# Mutating a minibinder against a Ruegeria surface antigen domain-containing protein

The target was the surface antigen domain-containing protein from Ruegeria.

Target sequence, possibly one domain of the protein: MRLVVAFLLAVGLFGASAEAKPLSRIIAELGLEPEDFQLMGAASRQLIVDGKPVVGRESGWENATTDSQGTVRVDAVQGDCAVLHHVIRPKGAQDPRVIGTRLCKGADGAWTLTP

Starting binder: GDDDDDDDFIERKWARIIRKWQKIIEKEKKDHDDDDEDDLWDAVIKLIFALLWQFDGDEFRAVYDALLKAQ

Predicted complex (target, then binder):
Amino acid sequence: MRLVVAFLLAVGLFGASAEAKPLSRIIAELGLEPEDFQLMGAASRQLIVDGKPVVGRESGWENATTDSQGTVRVDAVQGDCAVLHHVIRPKGAQDPRVIGTRLCKGADGAWTLTP
Amino acid sequence: GDDDDDDDFIERKWARIIRKWQKIIEKEKKDHDDDDEDDLWDAVIKLIFALLWQFDGDEFRAVYDALLKAQ
């Protein structure tokens, strides 16, 4: 509950300071819905939470409602960190989007995304 | 700390991560040219990923809806 309130305040500051394309329009242009991101998260968790991350392991996701799909692969394991390779095809996209993410497990056991 | 202190610490940690990604996104928006548009979209997707890893299903949906309302 408190995390949502703190985030809403941060989002308000972010939106109020925008001089160019608003964040909401950028999000809409991605062609991905919140359910798509939740499926991506589930596929990622299968690789690093449910099992141990092993370079080359891959998991897929698809959303029949949005006609979006993608894959996630473990590219590297670096101590308590894993590098994931996402290939994402939003509805209507001709070219997939490739995004690399780095997640690290803290002392509390929680995984966080690092830039 | 107790449960309340732990929640406040976690909220500040997550707020710092969110602000870091917002700064990256704002920089990309201001420095945008044709070559940088993909970097902007990547940064926004990464922000959403960061939130996805920090919030459970219902909380994530509320946060996502708040992002869509931001202008």

Every structure and binding outcome described here was predicted by computation rather than measured.

## K29R + A70M

Binder K29, in helix 1, rested against target A20, while A70 made a backbone hydrogen bond to target S24. The double mutant came out ahead in the prediction and became the incumbent, the base for subsequent mutations. R29 kept the A20 contact and added a hydrogen bond to the target's K21 backbone, whereas M70 only grazed S24. Arginine's extra hydrogen-bond donors may have helped, but neither mutation was tested alone.

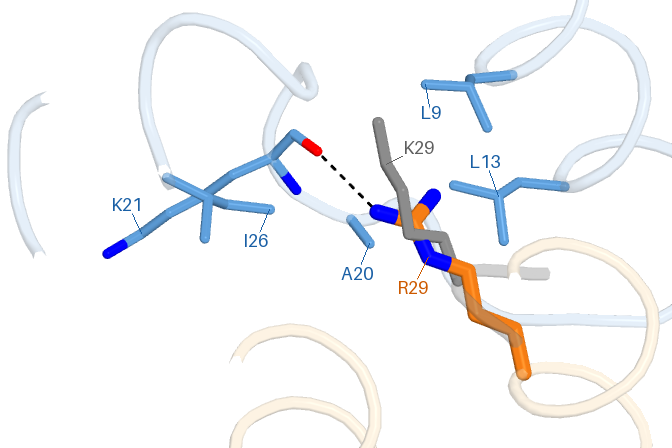
K29R, with the old side chain in gray, the new one in orange, and target residues including A20, K21 and I26 in blue. Here and below, any dashes link polar atoms that lie close in one sampled model; the text follows the consensus of the predictions, so the two can differ.

## I25K + Q71E

In the incumbent, I25 brushed target L23, and Q71 made glancing contact with target P22 and S24. Predicted affinity was much lower. E71 hydrogen-bonded to S24 and K25 skimmed target S17, but the binder shifted and its D42 lost a salt bridge to target R97. Replacing a hydrophobic side chain with a charged one may have disturbed the seating of helix 1.

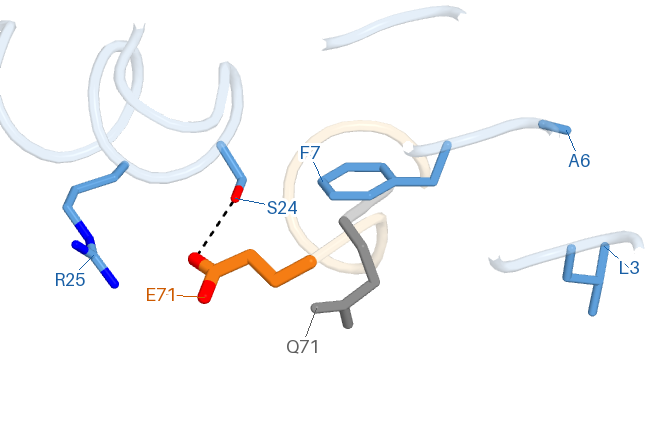
Q71E with target F7, S24 and R25.

## L40F + L47D

Both leucines sat in binder helix 2, L40 against target I26 and L47 just within reach of target L23. This design came out behind in the prediction. F40 still met I26, but the binder moved, leaving D47 near target P115 and separating W21 from target L113. Aspartate is costly to bury and forms helices poorly, which could have contributed.

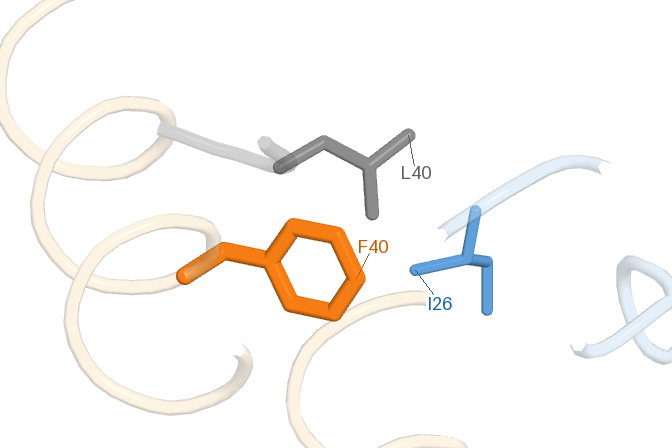
L40F with target I26.

## E26D + Q71E

Binder E26 had no consistent target partner, and Q71 lay at the fringe of target P22 and S24. Predicted affinity was essentially unchanged, so the incumbent stayed. Neither new residue held a lasting contact. Since Q71E was tolerated here, I25K looked the likelier cause of the earlier predicted loss.

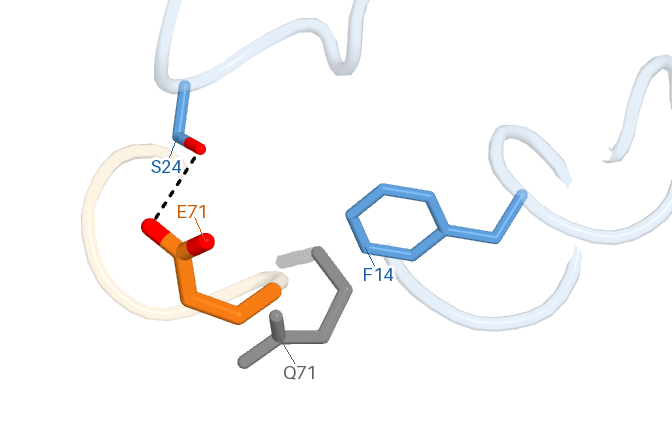
Q71E with target F14 and S24.

## L47T + L52F

Binder L47 brushed target L23, while L52 nestled against target F37, Q38 and G41 and made a backbone hydrogen bond to R45. The result was a large predicted loss. In a shifted pose, F52 met target P34 and F37 without that hydrogen bond, and T47 grazed target P115. The ring may have been too bulky for leucine's niche, and threonine may have weakened the helix.

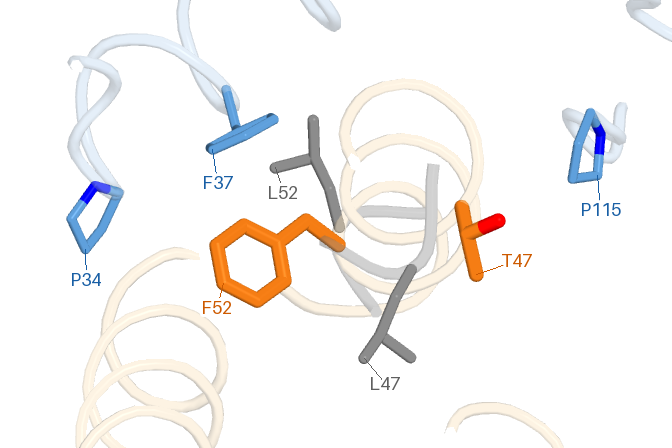
L52F and L47T with target P34, F37 and P115.

## L52Y + A66G + M70F

Binder L52 lay on target F37, Q38 and G41, A66 had no regular partner, and M70 skimmed target S24. The prediction put this design far behind. Y52 kept those neighbors but lost the backbone bond to target R45 as the binder moved, and F70 found target F7. A second aromatic at 52 again suggested a size limit, though glycine could also have loosened helix 3.

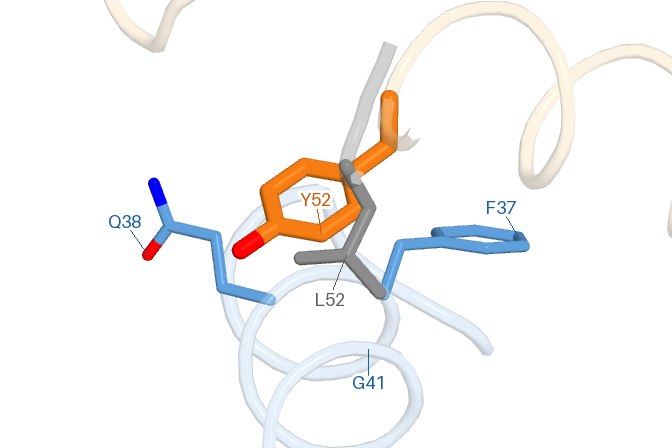
L52Y with target F37, Q38 and G41.

## R29W + F49A

Binder R29 contacted target A20 and the K21 backbone, and F49 sat among target F37, M40, H86, T101 and L113. These mutations were expected to reduce affinity sharply. W29 lay against target A20, K21 and I26 without the hydrogen bond, while A49 scarcely reached L113. Cutting a ring down to a methyl group probably left a cavity in the middle of the interface.

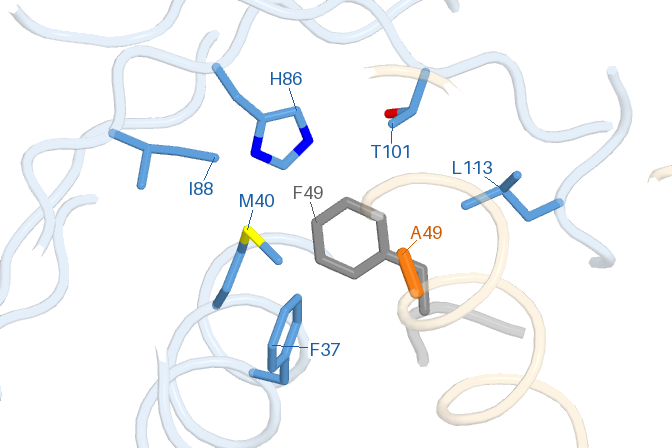
F49A with target F37, M40, H86, T101 and L113.

## W21F + W53Q

Binder W21 leaned on target L113, and W53 spanned target S44, R45, I48, V49, L103 and W111. Predicted affinity was lower. The pose changed, with F21 now on target L23 and Q53 touching L113 and hydrogen-bonding to its backbone. That polar contact was probably a poor exchange for the broad surface that tryptophan had buried.

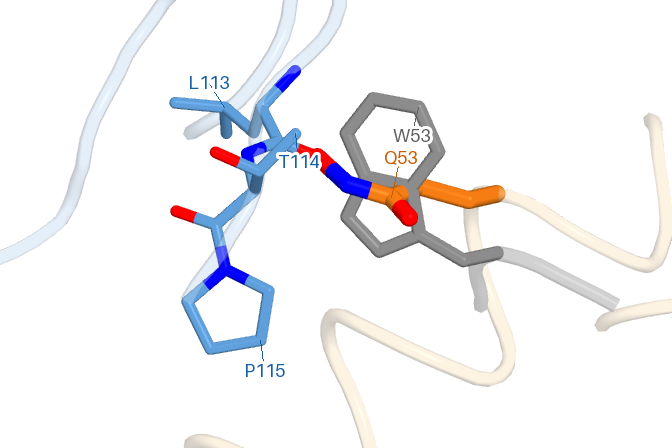
W53Q with target L113, T114 and P115.

## Q22I + K30A

Neither Q22 nor K30, both in binder helix 1, touched the target consistently. The design fell behind the incumbent in the prediction. I22 picked up target V11 and F14, A30 stayed free, and binder F49 lost target F37. With other contacts gained as well, the interface offered no clear explanation.

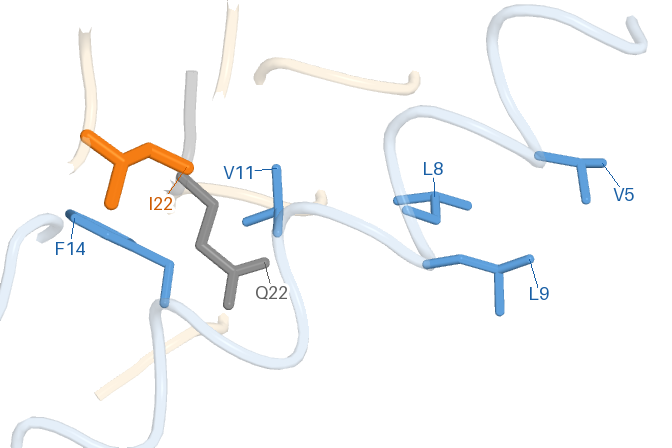
Q22I with target residues including V11 and F14.

## A50S + L67M

Binder A50 rested on target L113, and L67, in helix 3, on target L23 and I27. The prediction came out about level, and the mutations were not kept. S50 and M67 retained the same partners but touched them more lightly, suggesting some tolerance for substitutions of similar size.

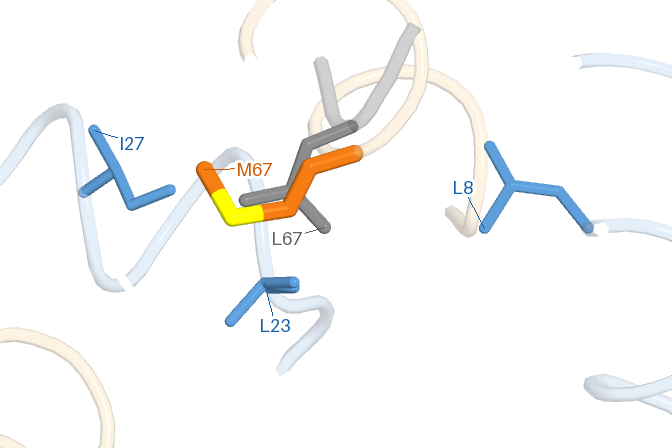
L67M with target L8, L23 and I27.

## F60I + R61V

From binder helix 3, F60 covered target P34, F37 and Q38, and R61 lay along P34 and Q38. Mutating both gave a predicted loss. I60 kept only Q38, and V61 hardly reached P34. The shorter, beta-branched side chains probably could not cover this target helix as fully.

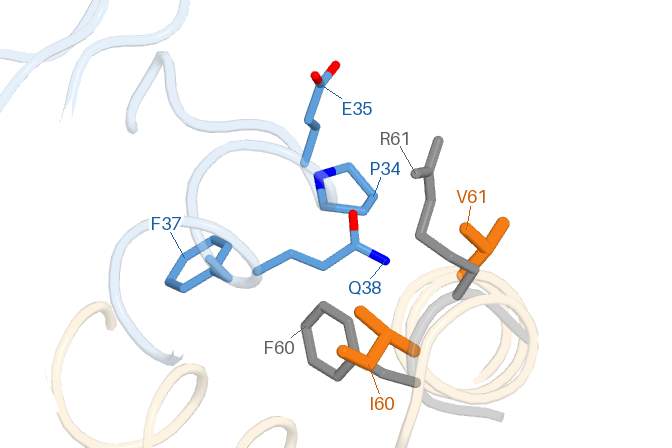
F60I and R61V with target P34, E35, F37 and Q38.

## I45E + R61S

Binder I45 sat against target L30 and I99, and R61 against target P34 and Q38. Predicted affinity was far lower. No reliable pose emerged, so the new contacts could not be read. Placing a carboxylate between two hydrophobic residues was a plausible cause, although R61S may have shared the blame.

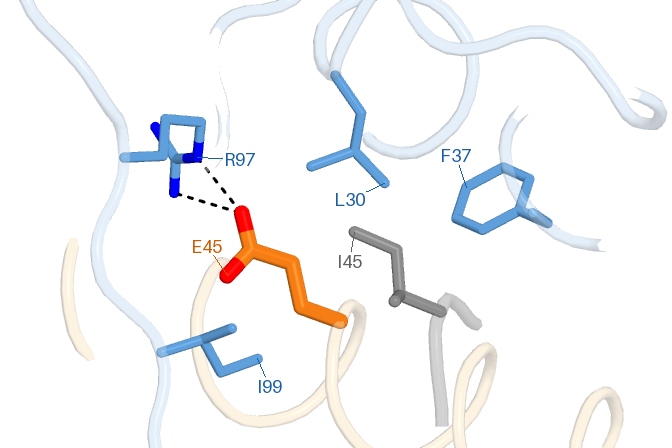
I45E with target L30, F37, R97 and I99.

## F49Y + L68F

Binder F49 occupied the pocket lined by target F37, M40 and H86, while L68 touched target I27. The pair was expected to reduce affinity. Y49 lost F37 but gained target L103 and a hydrogen bond to S44, and F68 added target L23. The binder also shifted, breaking the bond from its Q54 to the target's W111 backbone. Accommodating the larger side chains may have cost more than they returned.

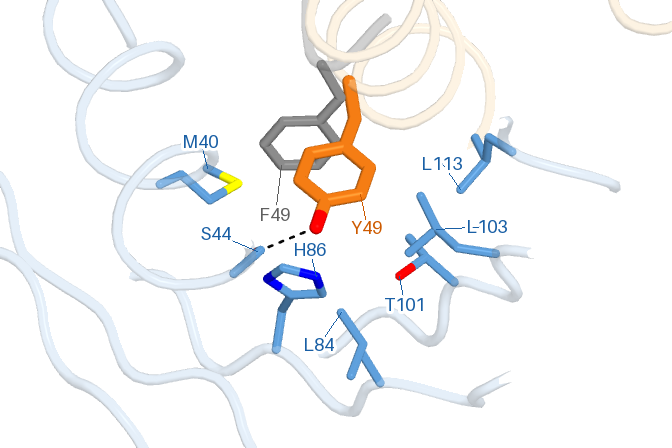
F49Y with target M40, S44, H86, T101, L103 and L113.

## I48Q + Y64F + L68F

Binder I48 contacted target I27 and F37, Y64 met target P34 and F37, and L68 met I27. This combination trailed in the prediction. Q48 kept its partners in a displaced pose, while F64 moved to I27 and F68 to target L23. An amide between nonpolar neighbors may have paid for shedding water without finding a hydrogen bond.

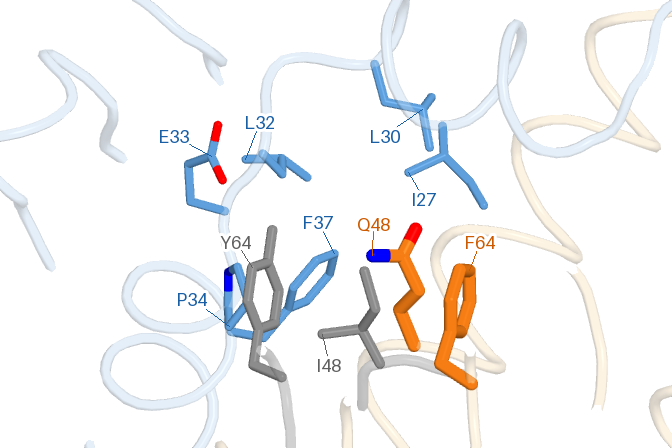
I48Q and Y64F with target I27, P34 and F37.

## W21F + F49L + A62V

Binder W21 touched target L113, F49 contacted target F37, M40, H86, T101 and L113, and A62 had no stable partner. Predicted affinity was higher, and all three mutations entered the incumbent. F21 reached target P115 as well as L113, L49 kept F37, M40 and L113, and V62 remained free. Leucine apparently supplied enough hydrophobic bulk where alanine had not, though the gain could not be assigned to one mutation.

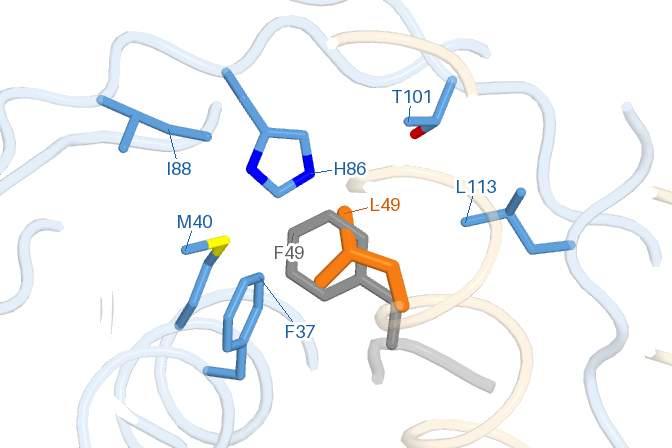
F49L with target F37, M40, H86 and L113.

## K20L + W41V

Binder K20 only brushed target P115, and W41 lay over target L30 and R97. These mutations were expected to enhance affinity, making this design the incumbent. L20 settled onto P115, while V41 kept only R97. The binder repositioned, bringing F21 to target L23 and L49 to target H86. Leucine probably suited the nonpolar proline ring, and the smaller valine may have allowed the move.

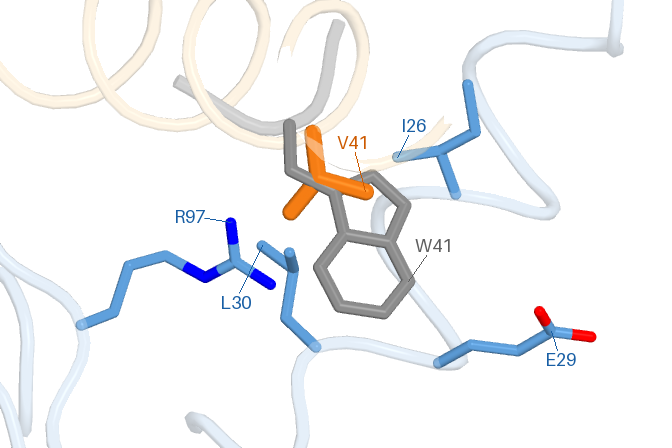
W41V with target I26, E29, L30 and R97.

## W53Q + Y64F

Binder W53 filled the site formed by target S44, R45, I48, L103 and W111, and Y64 contacted target I27, P34 and F37. The design came out behind in the prediction. F64 kept those partners, but Q53 turned to target T112 and L113, bonding to the W111 and L113 backbones. Vacating the tryptophan site seemed the likelier cost.

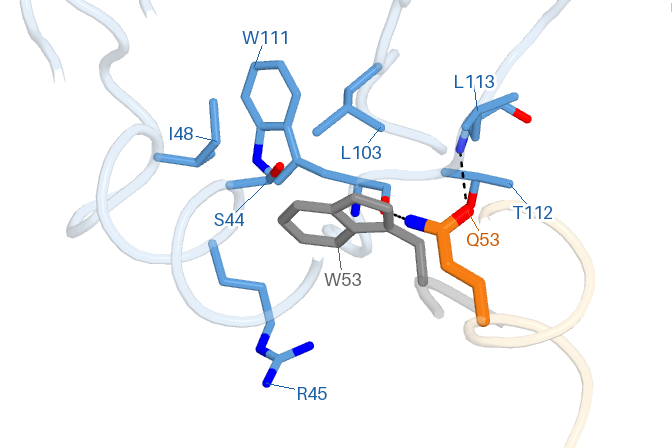
W53Q with target I48, L103, W111, T112 and L113.

## K46R + R61K + Y64F

Binder K46 touched target I99 and hydrogen-bonded to the G100 backbone. R61 met target P34, as did Y64, which also reached target I27 and F37. The predicted loss was large. R46 spread over target I99, T101 and P115 without the G100 bond, while K61 and F64 kept their partners. Binder L52 also lost its backbone bond to target R45. The missing hydrogen bonds may have mattered, but hardly explained so steep a drop.

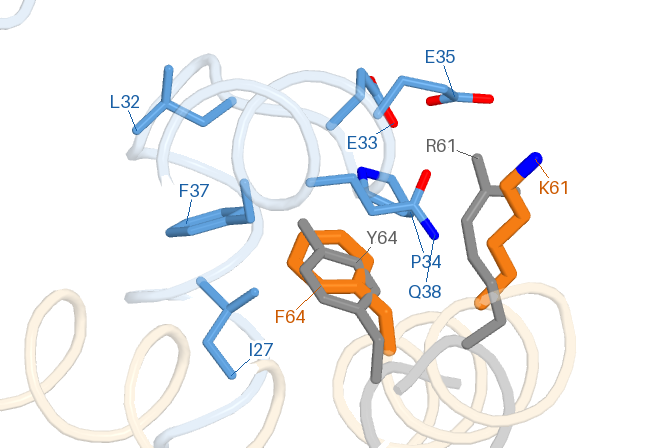
Y64F and R61K with target I27, E33, P34 and F37.

## W53Q + Q71P

Binder W53 lay against target S44, R45, I48, L103 and W111, while Q71 skimmed target P22. Predicted affinity was lower than the incumbent's. P71 reached target F7, and Q53 again traded its site for backbone bonds to target W111 and L113. Every design containing W53Q had fallen behind, each with a different companion mutation, which pointed to a need for the large ring.

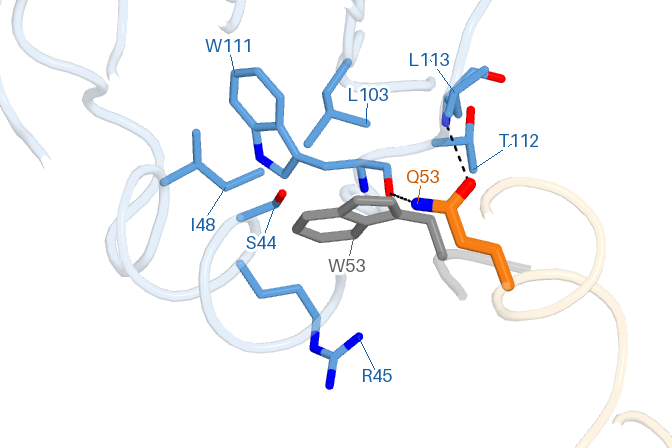
W53Q with target S44, R45, W111 and L113.

## What this target wants from a binder

The best design carried K20L + W21F + K29R + W41V + F49L + A62V + A70M. It came out far ahead of the starting binder in the prediction, with a confidently modelled interface.

Final binder: GDDDDDDDFIERKWARIIRLFQKIIEKERKDHDDDDEDDLVDAVIKLILALLWQFDGDEFRVVYDALLKMQ

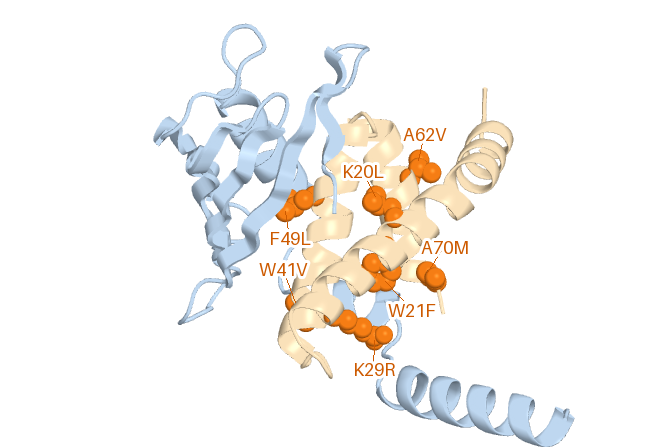
The whole final complex, with the target in pale blue, the binder in pale orange and side chains that differ from the start as orange spheres.

The predictions favored a hydrophobic face on binder helix 2: I45 against target L30 and I99, I48 and L52 against target F37, leucine at 49 against target M40 and H86, and W53 in the site lined by target I48, L103 and W111. Helix 3 added the aromatic F60 and Y64 over target P34 and F37, and helix 1 placed nonpolar L20 on target P115. Around that core, binder E37 paired with target K21, binder D38 and D42 with target R97, and binder K46 bonded to the target's G100 backbone.

They disfavored designs with polar or charged residues at binder positions 25, 45, 47 or 48, aromatics at 52, alanine or tyrosine at 49, glutamine at 53, or shortened side chains at 60 and 61. Because mutations always came in groups, these preferences remained inferences. Overall, the predictions favored well-fitted hydrophobic packing over new hydrogen bonds gained at its expense.